# Tuning a nanobody against a GNAT family N-acetyltransferase

The target is a GNAT family N-acetyltransferase from Chloroflexota.

Target sequence: MIDRLELTSQRLRIRHFNEGDFAACSDFRRRVFQLDDDAEATRRWLRWTVASYRELAGLGQPPYADYAIERRDTGGFLGAVGIVPTVLPWGALKGDASDDLLSPEVGLFWGLLPEYRCLGYATEAARSLLDFLFGELRLRRVVATTEHDNLASQRVMQKLGMRLRRNPLDKPAWCQVVGVLENDR

Starting nanobody, numbered sequentially along the chain: QVQLQESGGGLVQAGGSLRLSCAASGRTSGIVTMGWFRQAPGKEREFVAAINLFFGSTKYVDSVKGRFTISRDNSKNTVYLEMNSLKPEDTAVYYCGAQVLFSRKLGSESDYDYWGQGTQVTVSS

Every structure here, and every rise, fall or tie in binding, is computed rather than measured.

## CDR2 at positions 57 and 55

The S57A variant is set against the starting design, our first template, and its predicted binding is far weaker. In CDR2, the nanobody's S57 hydrogen-bonds to the target's R29, on a helix, and D37, in a loop. With alanine, no reliable complex emerges, which suggests that the small hydroxyl anchors this region.

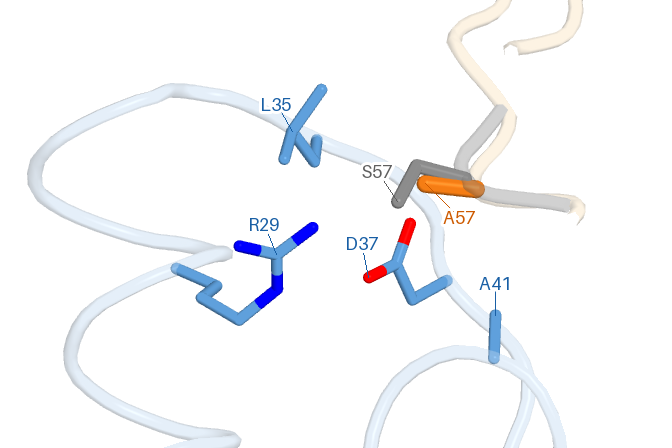
S57A laid onto the earlier pose near target R29, L35, D37 and A41, with the old side chain gray, the new one orange and target residues blue. Dashes in these pictures mark polar contacts in a single prediction; a bond that most other predictions lack is treated as absent in the text.

The model suggests that F55W leaves affinity much lower than before. The nanobody's F55 rests against R44, W45 and W48 on a target helix, a surface well suited to an aromatic ring. Tryptophan is aromatic too, but the variant cannot be placed with confidence, perhaps because the larger ring does not fit.

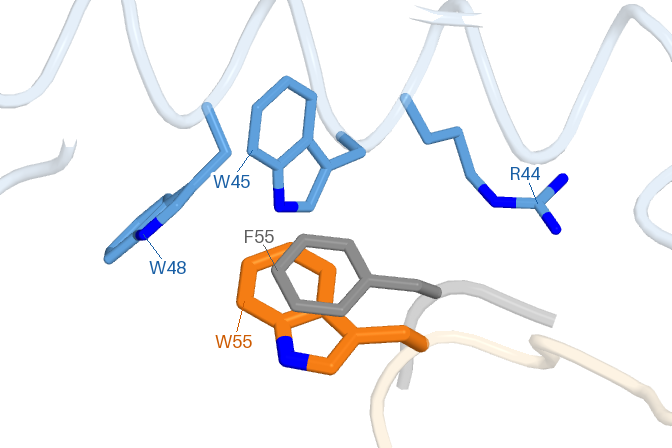
F55W beside the target's R44, W45 and W48.

## CDR3 near the target's W174

Under L101H, predicted affinity moves upward. The nanobody's L101 has no consistent partner, whereas histidine lies against W174 in a target loop, a plausible pairing of rings.

The neighbors shift as well. The nanobody's R104 leaves W174 to pack against the target's F33 and form a salt bridge with D66, while its F102 lets go of the target's V87 and L102. In CDR2, F55 adds a backbone hydrogen bond to the target's R44. The gain may reflect this whole rearrangement, and L101H joins the template.

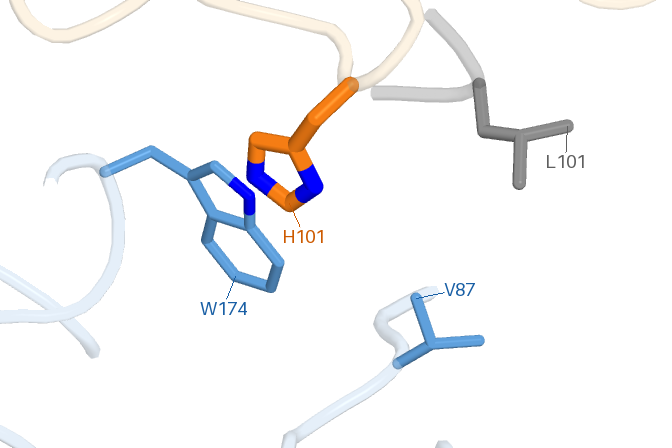
L101H near the target's V87 and W174, with the old binder laid onto the new pose.

Here's the takeaway for F102Y: modelled binding improves. Neither ring at this CDR3 position now touches the target consistently, so the contacts do not explain the gain. The template takes on F102Y.

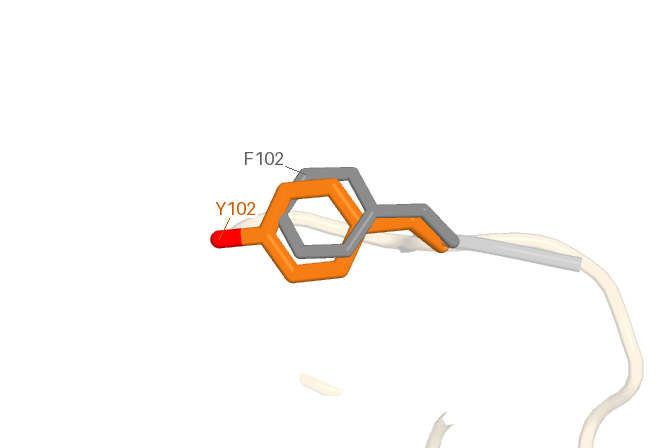
F102Y, with no target residue close enough to be drawn.

## Across CDR2 and CDR3

F54P/K105Y/S110G/D113Q probably impairs binding severely, going by the prediction. In CDR2, proline gives up the contact between F54 and the target's W48, and neighboring F55 slips off the target's R44. In CDR3, Y105 leans on the target's F33 as lysine did, G110 loses serine's hydrogen bond to the target's Q176, and position 113 stays at the fringe. No single substitution can be blamed from this variant alone.

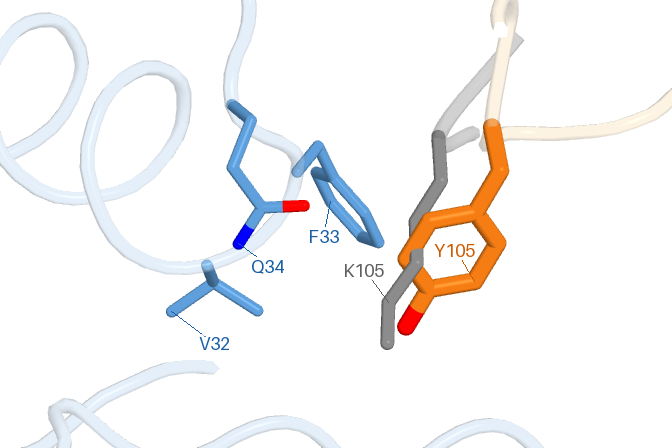
K105Y beside the target's V32, F33 and Q34.

The H101W variant is compared with the template, and its computed binding is weaker. Tryptophan keeps histidine's contact with the target's W174 and also reaches V87 and L102. Meanwhile, the nanobody's K105 trades the target's F33 for a salt bridge with E147. The bulkier ring may push CDR3 into a less favorable arrangement despite touching more surface, so H101 stays.

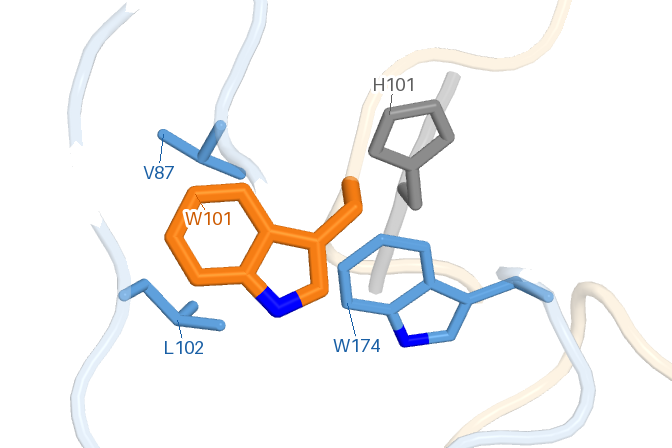
H101W among the target's V87, L102 and W174.

The model suggests that F55R/S57R/S110R/D111I leaves affinity far below the template's, with no dependable pose. Replacing the nanobody's D111 removes a negative charge near the target's E147, which sounds helpful. But the variant also replaces the F55 ring and the hydrogen-bonding serines at 57 and 110 with long, charged arginines, any of which could be costly.

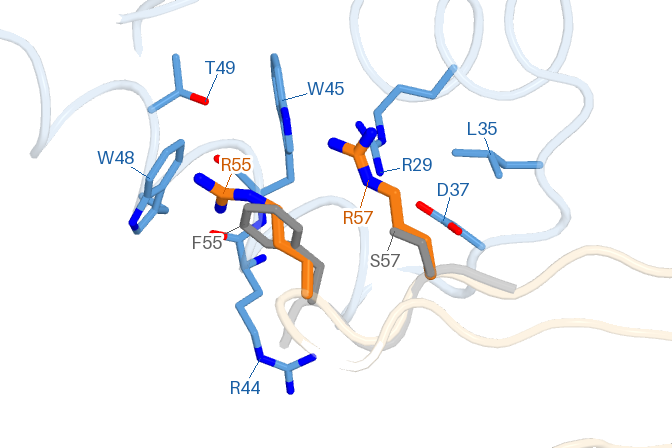
F55R and S57R laid onto the earlier pose, near target residues including R29, D37, R44, W45 and W48.

Under F54P alone, predicted affinity drops sharply. The nanobody's F54 sits against the target's W48, while proline only grazes R44. Its neighbor F55 also loses its packing against the target's R44, W45 and W48. Proline removes a ring and restricts the backbone, so it may unseat both phenylalanines at once. This could account for much of the loss in the earlier variant containing F54P.

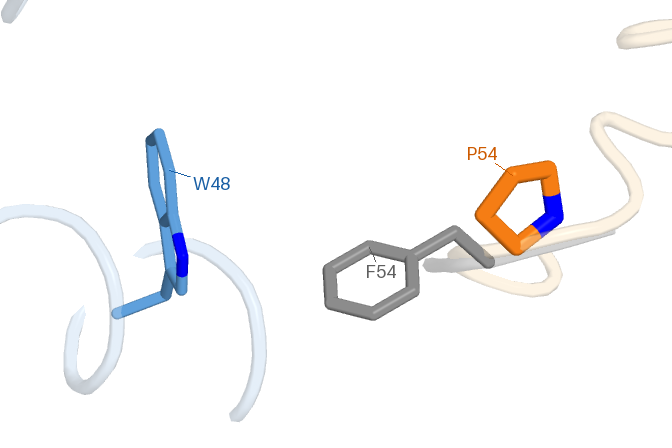
F54P beside the target's W48.

## CDR3 between the target's F33 and Q176

Here's the takeaway for K105E: modelled binding deteriorates badly. The nanobody's K105 lies along the target's F33, while glutamate leaves that ring and just brushes the target's E147. Bringing like charges together may be the problem on this template, which keeps its lysine.

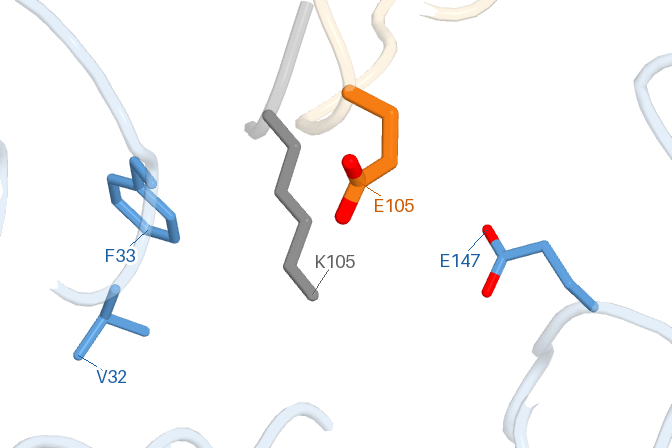
K105E near the target's V32, F33 and E147.

V100F/S110D/D111H/Y112N is predicted to impair binding heavily. The nanobody's V100 and Y112 have no regular target partners, S110 bonds to the target's Q176, and D111 sits near the like-charged E147. The variant yields no trustworthy complex. An altered CDR3 shape is one possibility, but the effects cannot be separated.

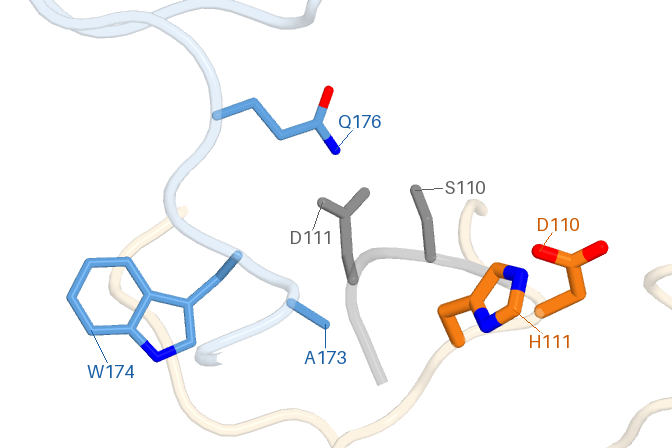
S110D and D111H laid onto the earlier pose, near the target's A173, W174 and Q176.

The S110E variant is set against the template, and its predicted binding is indistinguishable. Glutamate gives up serine's hydrogen bond to the target's Q176 and only skims A173, W174 and Q176. That bond seems dispensable, and a negative charge is tolerated here. With nothing gained, the template keeps S110.

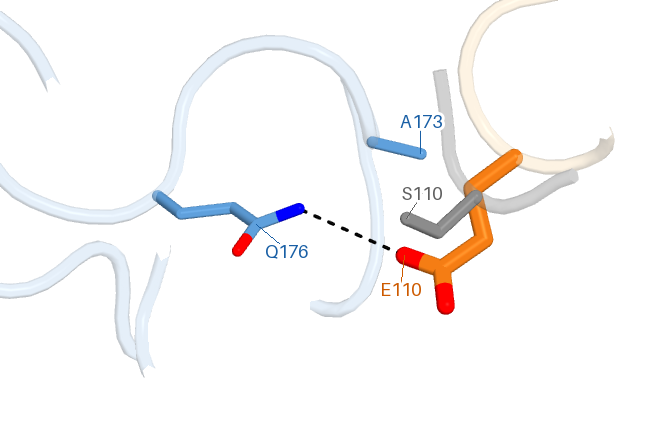
S110E near the target's A173 and Q176.

## The target's acidic loops and D66

The model suggests that T58R/Q99A/K105E/S108K leaves affinity higher than before. In CDR2, R58 keeps threonine's backbone hydrogen bonds to the target's D36 and D37, and swaps a side-chain bond to D36 for a salt bridge with D38. In CDR3, K108 packs against the target's E147 and forms a salt bridge with it, where serine had no lasting contact. Position 99 has no steady partner before or after, and the nanobody's F54 gains packing against the target's R44.

K105E, so damaging alone in the prediction, now keeps its contact with the target's F33. Perhaps K108 offsets the nearby negative charge. The new salt bridges are an appealing explanation for the gain, though neither is tested separately. All four substitutions enter the template.

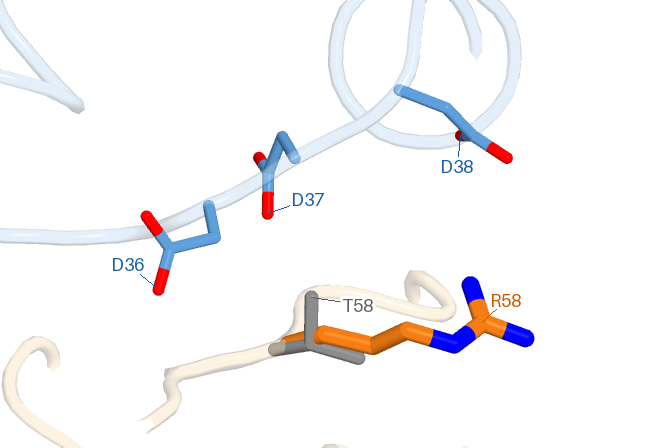
T58R beside the target's D36, D37 and D38.

Under R58T/H101R/R104Y/K108R, computed affinity falls steeply, and no convincing pose remains. The variant removes the side chains that pair with the target's D38 and D66, replaces the ring against W174, and alters the partner of E147. Tyrosine at 104 could still pack against the target's F33 and F109 but cannot supply arginine's charge, one of several possible causes.

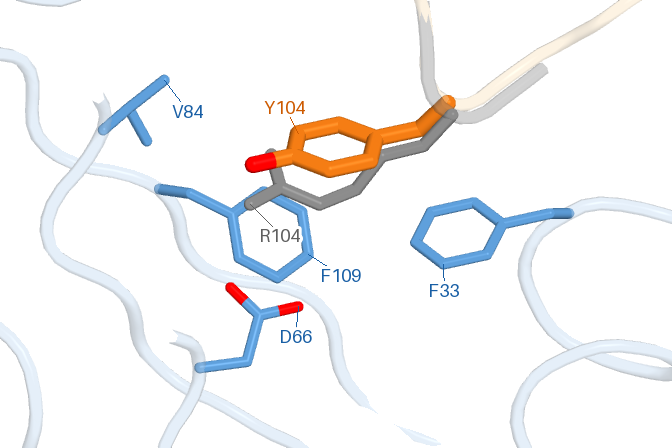
R104Y laid onto the earlier pose, near the target's F33, D66, V84 and F109.

## Side-chain size at positions 55, 57 and 104

Here's the takeaway for F55V: predicted binding suffers greatly. Valine makes a backbone hydrogen bond to the target's R44 but loses phenylalanine's packing against R44, W45 and W48. The nanobody's F54 comes away from that helix too. With both valine and tryptophan faring poorly, position 55 appears to need a ring of just the right size.

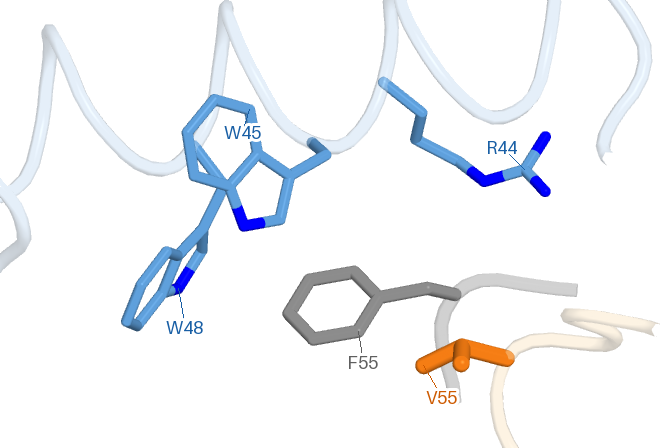
F55V beside the target's R44, W45 and W48.

S57T probably impairs binding, according to the model. Threonine keeps the hydrogen bond to the target's R29 and packs against L35 and D37, but serine's hydrogen bond to D37 is gone. The added methyl may turn the hydroxyl away. Together with S57A, this suggests that both the hydroxyl and its exact placement matter.

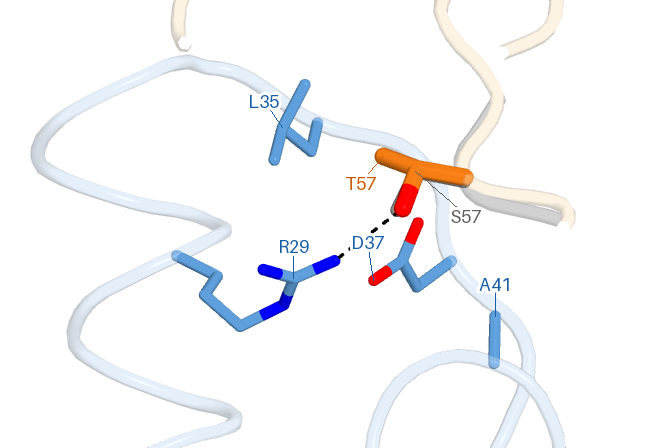
S57T among the target's R29, L35, D37 and A41.

The R104T variant is weighed against the template, and its predicted binding is far poorer. The nanobody's R104 lies against the target's F33 and F109 and forms a salt bridge with D66 on a strand. Threonine has neither the reach nor the charge, which likely explains why no credible complex forms.

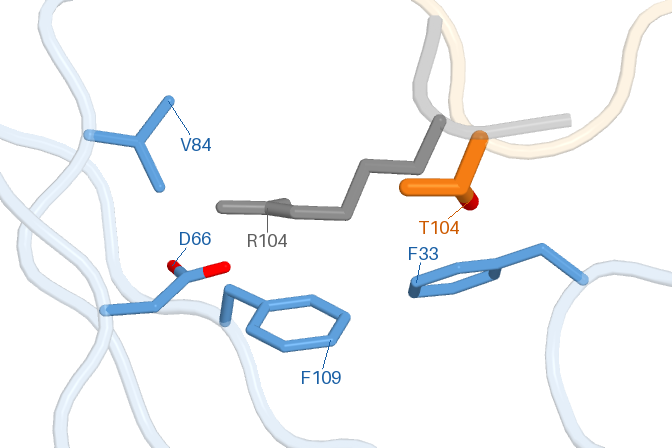
R104T laid onto the earlier pose, near the target's F33, D66, V84 and F109.

## What this target wants

The best design carries T58R/Q99A/L101H/F102Y/K105E/S108K. It has a confidently modelled interface and is predicted to bind far better than the starting nanobody.

Final sequence: QVQLQESGGGLVQAGGSLRLSCAASGRTSGIVTMGWFRQAPGKEREFVAAINLFFGSRKYVDSVKGRFTISRDNSKNTVYLEMNSLKPEDTAVYYCGAAVHYSRELGKESDYDYWGQGTQVTVSS

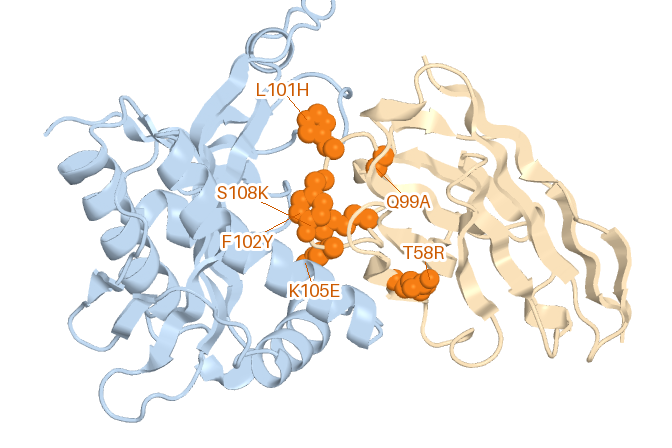
The final complex, with the target pale blue, the binder pale orange and side chains that differ from the start as orange spheres.

In CDR2, the predictions favor phenylalanines at 54 and 55 against the target's R44/W45/W48 helix, and serine at 57 between R29 and D37. The nanobody's backbone at 58 and 60, along with framework K65, holds the target's loop around D36.

In CDR3, they favor histidine at 101 against the target's W174, and arginine at 104, which both packs against aromatic rings and pairs with D66. Tyrosine is preferred at 102 for reasons the contacts leave open. Positive side chains at 58 and 108 complement the target's D38 and E147, although their support comes from a combined variant.

The predictions argue against proline at 54, a larger or smaller side chain at 55 or 57, tryptophan at 101, and a short, neutral residue at 104. Glutamate at 105 is best avoided unless the substitutions that accompany it in the final design come too.